Researcher: How can an antibody grip a site where hydrophobic strands lie beside loops rich in acidic side chains? The target is a ChsH2 C-terminal OB-fold domain-containing protein from Clostridiaceae.

Target sequence: MNKKGEIFTYTIINVASEEFQDKVPYMVAVVKQGENKIFTRIDNYEEGKEVKIGMEVEFSRIDENGSKLYKFI

Starting Fv, numbered sequentially along each chain: VH: QVQLQQPGAELVKPGASVKVSCKASGYDIIWLQLYWVKQRPGQGLEWIGRIIAVLDETNYNQKFKGKATLTVDKSSSTAYMQLSSLTSEDSAVYYCAIALNPGSHFLDYWGQGTSVTVSS VL: DIVMTQSQKFMSTSVGDRVSVTCKASQNIGSLVAWYQQKPGQSPKALIYSASNRYSGVPDRFTGSGSGTDFTLTISNVQSEDLAEYFCQQALELPLTFGAGTKLELK

This is the structural model for those sequences.
């Protein structure tokens, strides 16, 4: 059974360090899964998407730095 | 683009406490993963702890539990590490550093360090 | 805890040389290693993340390689400004742990 979470709080990064300049805008969020809170990037955020607290997300992938990413369902 | 500013030096007496500051600019501090690292002359680097204010999460190296206390003040954009019950073993340079990528332990940017000297 | 071992404390070199700094992890950490440069009186500067990725502004004469337990930082065409101490760090898990450092010195 897929383990779902929801957006607890978030921010959209529009101006980034040199390492992330090609990735703006991107979304970082705290995802709530039951009692757990996970600090992550949201893999399928696209510029202009209206984001609201409580939107459902699920695990997406592990990136090249070993970080777990989540995505909108 | 992110900058971390630390005071250069602190001179303190044995048994006292000191609060080392780390002011972040160029980024909202609550979204930073802030690490603290100790360096004694000739003894390399030791991780002290990490604070992620947006998660209300603090992780300590077991060696530093009871010695170090990490906090963040959002209104001043400043992280603090308080060292208690100071001894000569606490004389060191203390760095704050950040990992930008959520979930990463790569320390992308470092402050300039604060030299803490515990005088006898 | 994961132990990071840098077997050479000092390495002597000359300008223009190629030098390799090694680091061994006590367990498989995949590619989750960082390299830092520290010059006297300065804070560490991030050079390499995830074994082989250079940070912005790091000259291409710095190359990271390895996976699993054995990692190498190679400096080709050494310059006088590269004379510093180099630390590896595992980035797999807390507690974070660092190698003891390798000091690169001019012959």
């Amino acid at each position: 059974m897929n383990k779902k979470g929801e957006i607890f709080t978030y921010t959209i990064i529009n101006v980034a360090s040199e390492e992330f300049q090609d990735k703006v805008p991107y979304m970082v969020a705290v995802v709530k899964q039951g009692e757990n809170k996970i600090f992550t990037r949201i893999d399928n955020y696209e510029e202009g998407k209206e984001v609201k607290i409580g939107m459902e997300v699920e695990f997406s992938r592990i990136d090249e730095n070993g970080s777990k990413l989540y995505k909108f369902i | 683009q992110v900058q971390l500013q630390q005071p250069g030096a602190e001179l303190v007496k044995p048994g006292a406490s000191v609060k080392v500051s780390c002011k972040a600019s160029g980024y909202d501090i609550i979204w930073l993963q802030l690490y603290w690292v100790k360096q004694r002359p000739g003894q390399g680097l030791e991780w002290i702890g990490r604070i992620i204010a947006v998660l209300d999460e603090t992780n300590y190296n077991q060696k530093f539990k009871g010695k170090a206390t990490l906090t963040v003040d959002k209104s001043s954009s400043t992280a603090y590490m308080q060292l208690s019950s100071l001894t000569s073993e606490d004389s060191a340079v203390y760095y704050c550093a950040i990992a930008l990528n959520p979930g990463s332990h790569f320390l992308d940017y470092w402050g300039q360090g604060t030299s803490v000297t515990v005088s006898s | 805890d994961i132990v990071m071992t840098q077997s050479q404390k000092f390495m002597s070199t000359s300008v223009g040389d190629r030098v390799s700094v090694t680091c061994k992890a006590s367990q498989n950490i995949g590619s989750l290693v960082a390299w830092y440069q520290q010059k006297p009186g300065q804070s560490p500067k991030a050079l390499i993340y995830s074994a082989s990725n250079r940070y912005s502004g790091v000259p291409d004469r710095f190359t990271g390689s390895g996976s699993g337990t054995d990692f190498t930082l190679t400096i080709s065409n050494v310059q006088s400004e590269d004379l510093a101490e180099y630390f590896c760090q595992q980035a797999l898990e807390l507690p974070l742990t660092f190698g003891a450092g390798t000091k690169l010195e001019l012959k």

Modeller: All structures and outcomes here are computed, not measured, and real binding may differ.

Researcher: Heavy-chain Ile52 grazes target Phe39, and heavy-chain Tyr109 hydrogen-bonds to target Glu19. Which binds more tightly, the I52L/Y109F variant or the parent sequence?

Modeller: Neither; they are predicted to be about equivalent, so the parent sequence stays. The leucine rests against target Phe39, perhaps offsetting the lost hydrogen bond.

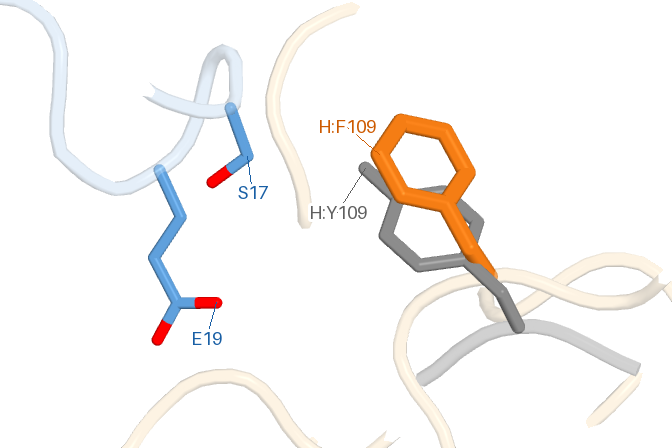
Heavy-chain Y109F near target Ser17 and Glu19, with the old side chain gray, the new orange and target residues blue. Here and below, any dashes link polar atoms that lie close in one sampled model; a bond that most other predictions lack is treated as absent in the text.

Researcher: Heavy-chain Leu55 touches target Val30, Lys37 and Phe39; light-chain Ser50 hydrogen-bonds to target Glu64 and Asn65. What would you expect from L55Q with S50N?

Modeller: Expect weaker binding. The glutamine bonds to target Lys37's backbone but leaves Val30, and the asparagine misses target Asn65. Either loss could matter.

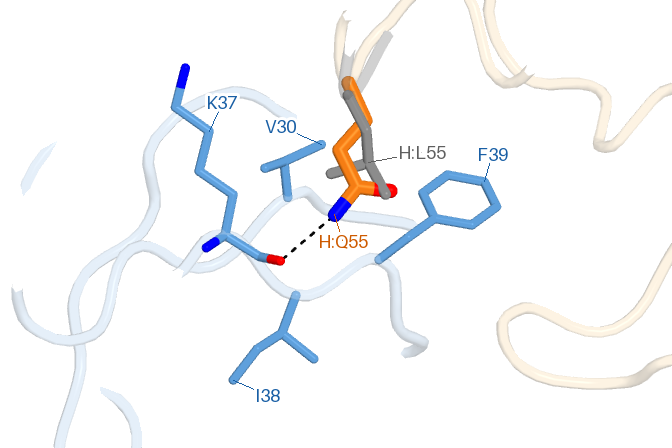
Heavy-chain L55Q near target Val30, Lys37 and Phe39.

Researcher: Describe the effect of heavy-chain G103Y with light-chain Y55K and S56M. The glycine grazes target Phe39 and Ser67, the tyrosine grazes target Glu19, and the serine contacts target Glu18 and Glu19.

Modeller: Predicted affinity falls. The new tyrosine meets target Phe39, but both light-chain positions engage target Glu18, losing a possibly useful backbone bond to Glu19.

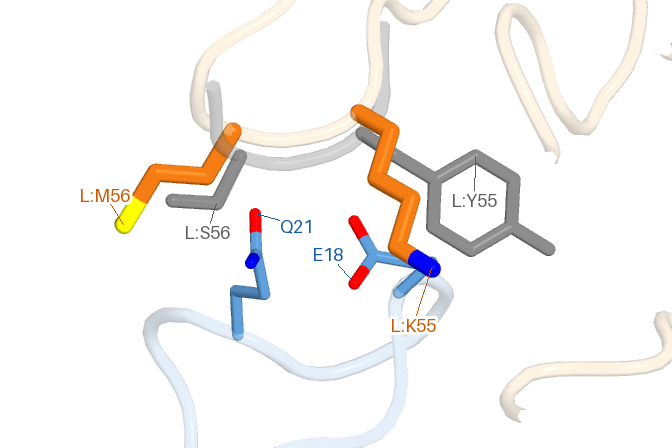
Light-chain S56M and Y55K near target Glu18 and Gln21.

Researcher: Do heavy-chain I52Y, G103D and F106Y improve affinity? The first two positions skim target Phe39; the third lies against target Asn65.

Modeller: No, predicted affinity is far poorer. No reliable binding arrangement emerges, so contacts cannot explain why.

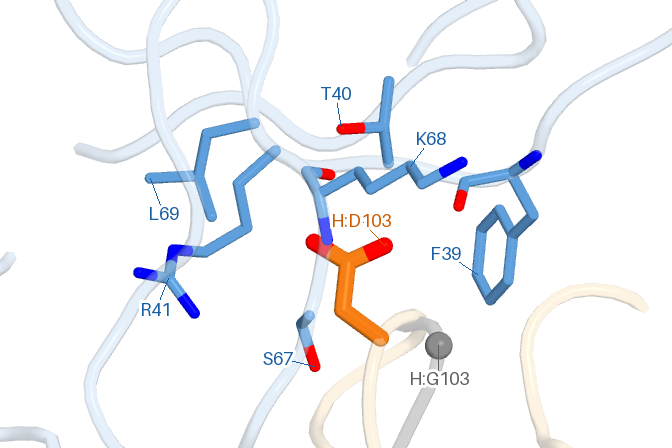
Heavy-chain G103D, overlaid on the parent sequence's pose, near target Phe39, Arg41 and Ser67.

Researcher: Heavy-chain Gln33 touches target Phe39, and heavy-chain Ser104 brushes target Ser67. What are Q33L and S104H likely to do?

Modeller: Likely diminish binding, as modelled. The histidine reaches target Asn65, but heavy-chain Asn101 trades bonds to target Arg41 and Asp63 for Tyr26, and heavy-chain Pro102 leaves target Val28. The loop may sit less well.

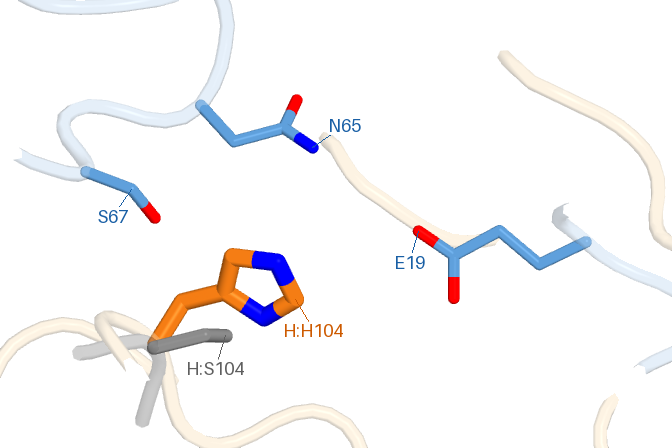
Heavy-chain S104H near target Asn65 and Ser67.

Researcher: Compare heavy-chain Q33L, G103F and Y109D plus light-chain S50N with the parent sequence, where these positions meet target Phe39, Ser67, Glu19, Glu64 and Asn65.

Modeller: The parent sequence is predicted to bind far more tightly. The phenylalanine reaches target Thr40 and Arg41, but the other replacements largely disengage, probably costing more.

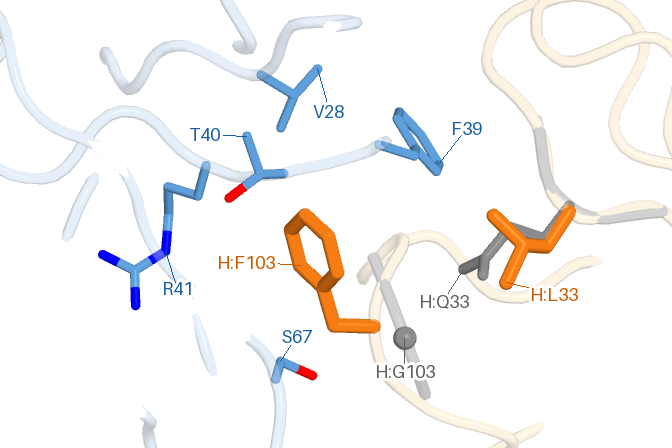
Heavy-chain G103F and Q33L near target Phe39, Thr40 and Arg41.

Researcher: What should I expect from heavy-chain L32S, N101L and Y109F? The leucine has no lasting contact, the asparagine touches target Phe20 and bonds to Arg41 and Asp63, and the tyrosine bonds to target Glu19.

Modeller: Expect stronger binding; all three enter the parent sequence. Heavy-chain Leu101 nestles against target Phe20 and Tyr26, and heavy-chain Phe109 against target Ser17. Covering those target rings plausibly helps, though no replacement is isolated.

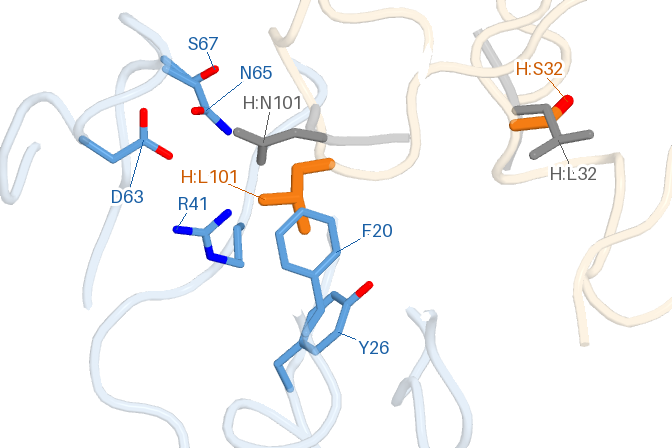
Heavy-chain N101L and L32S, with target Phe20, Tyr26 and Arg41.

Researcher: Describe the effect of heavy-chain L55S and L101F with light-chain L32F. These leucines touch target Val30/Lys37/Phe39, Phe20/Tyr26 and Asn65/Gly66, respectively.

Modeller: Predicted affinity falls, and the binder shifts. The serine keeps little contact, heavy-chain Phe101 leaves target Tyr26, and light-chain Phe32 moves to target Ile62 and Lys68. The leucines may simply fit better.

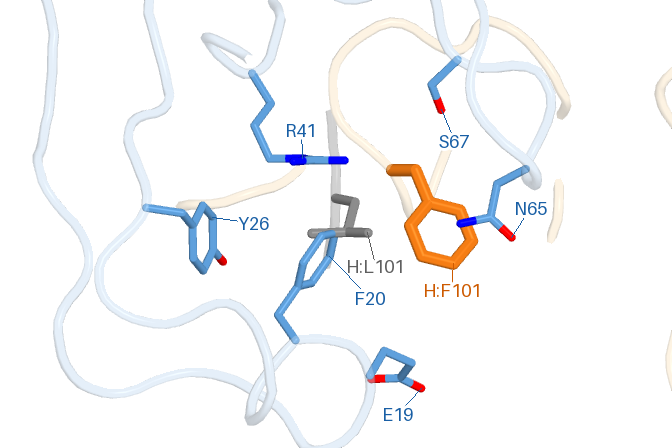
Heavy-chain L101F near target Glu19, Phe20 and Tyr26.

Researcher: Heavy-chain Phe106 touches target Asn65; light-chain Tyr49 skims target Phe20, Glu64 and Asn65. Do F106N and Y49R improve affinity?

Modeller: Yes, predicted affinity is better, and both carry forward. The asparagine hydrogen-bonds to target Asn65, and the arginine forms a salt bridge with target Glu19. Polar partners seem to suit these loops.

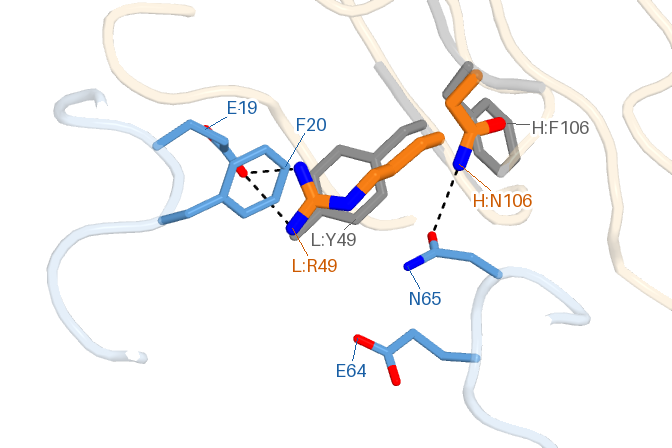
Light-chain Y49R and heavy-chain F106N near target Glu19 and Asn65.

Researcher: What are heavy-chain Q33Y, A99S and H105G plus light-chain R49Y likely to do? The glutamine touches target Phe39 and the arginine holds that salt bridge; the others lack steady contacts.

Modeller: Likely enhance binding, by prediction; all four are kept. Heavy-chain Tyr33 stays on target Phe39, light-chain Tyr49 bonds to target Lys23, and the heavy-chain N-terminus engages target Val15 and Ser17. Broader contact may outweigh the salt bridge.

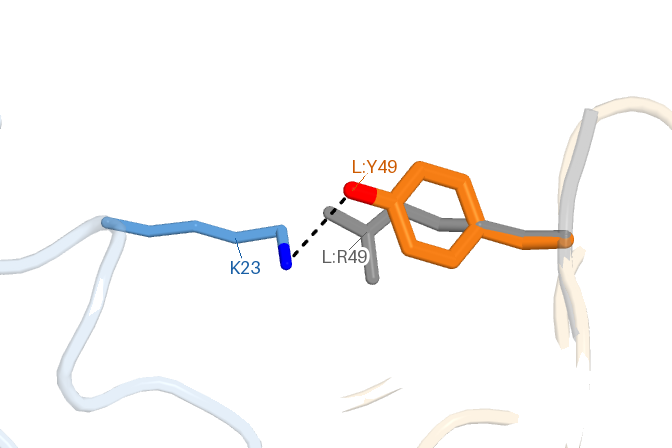
Light-chain R49Y near target Lys23.

Researcher: What would you expect from heavy-chain G103K, D108S and F109Y? The glycine brushes target Asn65 and Ser67, the aspartate touches target Phe20, and the phenylalanine covers target Ser17, Glu19 and Phe20.

Modeller: Expect weaker binding. The lysine reaches target Gly66 and Ser67, and the tyrosine bonds to target Ala16's backbone. Reduced packing on target Phe20 and lost N-terminal bonds to target Ser17 probably outweigh that.

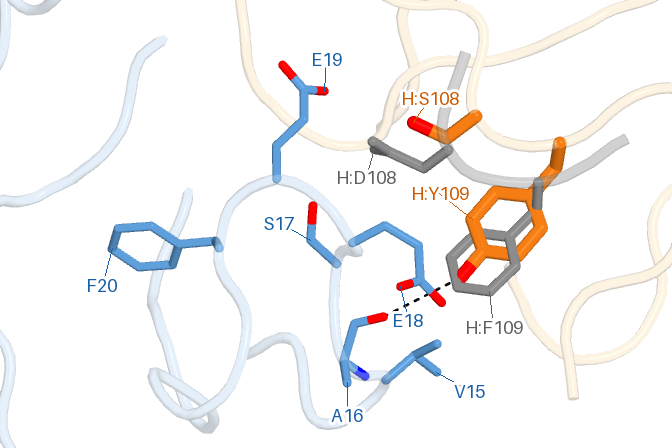
Heavy-chain F109Y and D108S near target Ala16, Ser17 and Phe20.

Researcher: Describe the round with heavy-chain Y33W, L100F, L101I and F109H. The old residues touch target Phe39, Val15/Phe20/Tyr26, Phe20/Tyr26 and Ser17/Glu19/Phe20, respectively.

Modeller: Predicted affinity falls sharply. Many contacts persist, but heavy-chain Phe100 leaves target Val15, and heavy-chain His109 bonds to target Glu19 while leaving Phe20. Thinner hydrophobic coverage may be responsible.

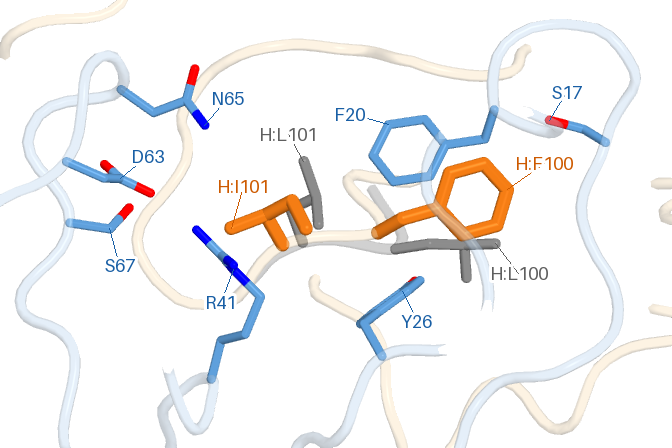
Heavy-chain L100F and L101I near target Ser17, Phe20 and Tyr26.

Researcher: Do heavy-chain I30T, L101E and F109Y with light-chain V33L improve affinity? Only the old leucine and phenylalanine make steady contacts, around target Phe20.

Modeller: No, computed affinity is far poorer. The glutamate forms a salt bridge with target Arg41 but lies near Asp63, suggesting repulsion on top of lost packing. The tyrosine bonds to target Ser17 but leaves Phe20.

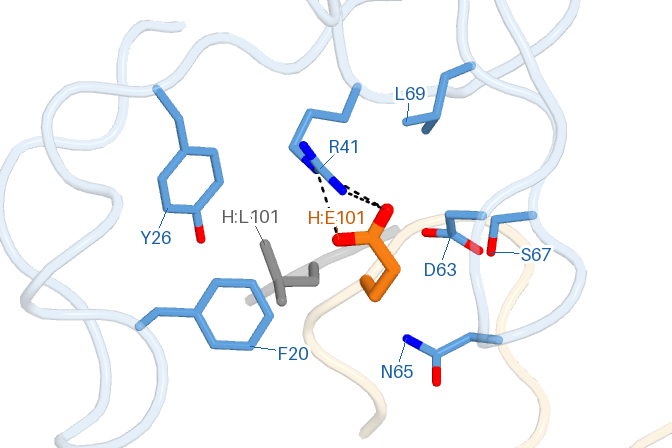
Heavy-chain L101E near target Arg41 and Asp63.

Researcher: What are heavy-chain P102F, G103E and F109V plus light-chain S56H likely to do? The old residues meet target Val28/Phe39/Thr40, Asn65/Ser67 faintly, Ser17/Glu19/Phe20 and Glu19/Asp22, respectively.

Modeller: Greatly diminish predicted binding. The new phenylalanine abandons the proline's patch for target Phe20 and Tyr26, and the valine disengages. The glutamate approaches target Asp63 and Glu64, which probably repel it.

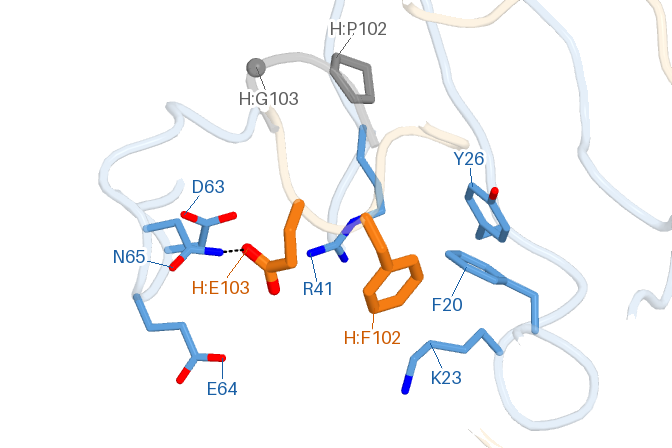
Heavy-chain P102F and G103E near target Tyr26, Asp63 and Glu64.

Researcher: Compare heavy-chain Y33S and T58I plus light-chain E93S with the parent sequence. Only the tyrosine has a steady partner, target Phe39.

Modeller: The variant is predicted to bind more tightly and becomes the parent sequence. Heavy-chain Ser33 merely grazes target Phe39, yet heavy-chain Leu55, Leu101 and Pro102 gain contacts with target Lys37, Lys23 and Ser67, respectively. The benefit looks indirect.

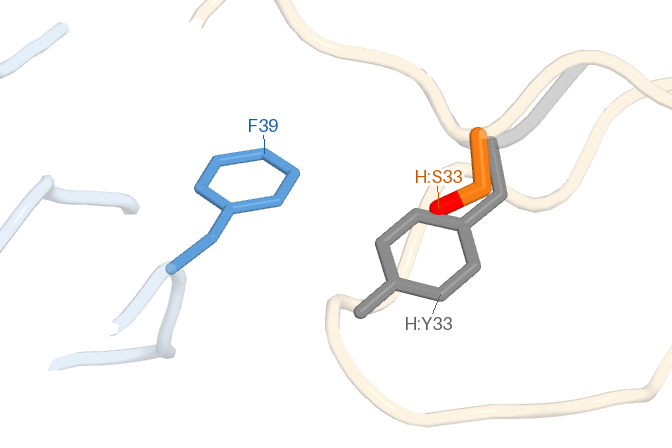
Heavy-chain Y33S near target Phe39.

Researcher: What should I expect from heavy-chain V54F and F109S with light-chain S50G? The old residues contact target Val30/Phe39, Ser17/Glu19/Phe20 and Glu64/Asn65, respectively.

Modeller: Expect much weaker binding. The new phenylalanine trades target Phe39 for Thr9, and both smaller residues hardly reach the target, probably sacrificing useful packing and hydrogen bonds.

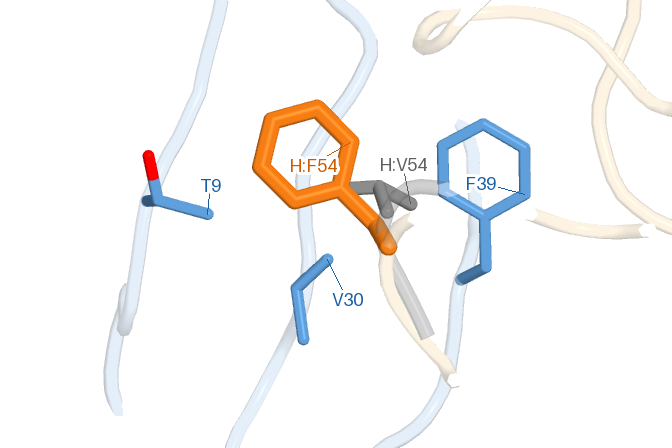
Heavy-chain V54F near target Thr9, Val30 and Phe39.

Researcher: Describe the round with heavy-chain E57Q, G105F, N106F and F109Y. The first two positions lack steady contacts; the asparagine bonds to target Asn65, and the phenylalanine covers target Ser17, Glu19 and Phe20.

Modeller: Predicted affinity falls steeply. Heavy-chain Phe106 touches target Asn65 without the hydrogen bond, heavy-chain Tyr109 keeps only target Ser17, and heavy-chain Asp108 nears the like-charged target Glu19. Each could contribute.

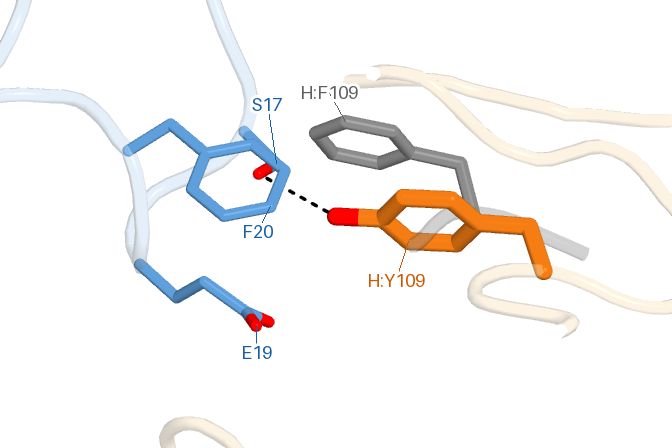
Heavy-chain F109Y near target Ser17, Glu19 and Phe20.

Researcher: Do heavy-chain V54L, P102M and N106M improve affinity? The old residues contact target Val30/Phe39, Val28/Phe39/Thr40/Ser67 and Asn65, respectively.

Modeller: No, predicted affinity is poorer. The leucine keeps the valine's partners, but heavy-chain Met102 moves toward target Phe20, Tyr26 and Arg41, and heavy-chain Met106 disengages. Proline's rigidity may help position this loop.

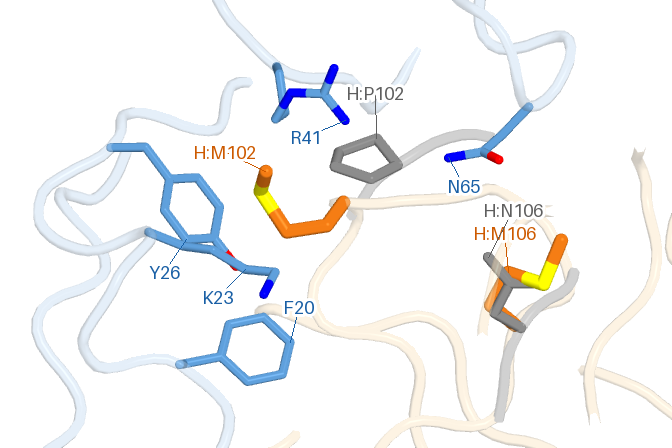
Heavy-chain P102M and N106M near target Tyr26, Arg41 and Asn65.

Researcher: Which design is best overall?

Modeller: The one carrying heavy-chain L32S, Q33S, T58I, A99S, N101L, H105G, F106N and Y109F with light-chain E93S, predicted to bind far better than the start.

Its sequence: VH: QVQLQQPGAELVKPGASVKVSCKASGYDIIWSSLYWVKQRPGQGLEWIGRIIAVLDEINYNQKFKGKATLTVDKSSSTAYMQLSSLTSEDSAVYYCAISLLPGSGNLDFWGQGTSVTVSS VL: DIVMTQSQKFMSTSVGDRVSVTCKASQNIGSLVAWYQQKPGQSPKALIYSASNRYSGVPDRFTGSGSGTDFTLTISNVQSEDLAEYFCQQALSLPLTFGAGTKLELK

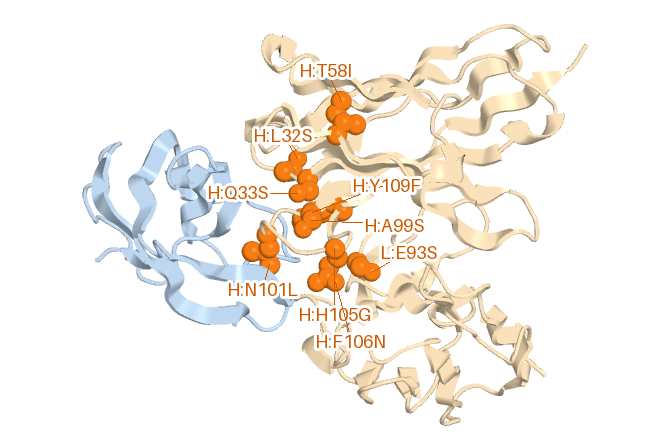
The final complex, with the target pale blue, the binder pale orange and changed side chains as orange spheres.

Researcher: What does this target want from a binder?

Modeller: The predictions favor hydrophobic cover on target Val28, Val30 and Phe39, supplied by heavy-chain Trp31, Val54, Leu55 and Pro102. Around target Phe20, they favor leucines at heavy-chain 100 and 101 and phenylalanine at 109, with the heavy-chain N-terminus bonding to target Ser17. Target Asn65 suits small hydrogen-bonding partners, heavy-chain Asn106 and light-chain Ser50.

They disfavor acidic residues at heavy-chain 101 and 103, near target Asp63 and Glu64, as well as aromatic bulk at heavy-chain 54 or 100 through 103 and polar replacements for heavy-chain Leu55. Because replacements come in groups, each individual preference remains an inference.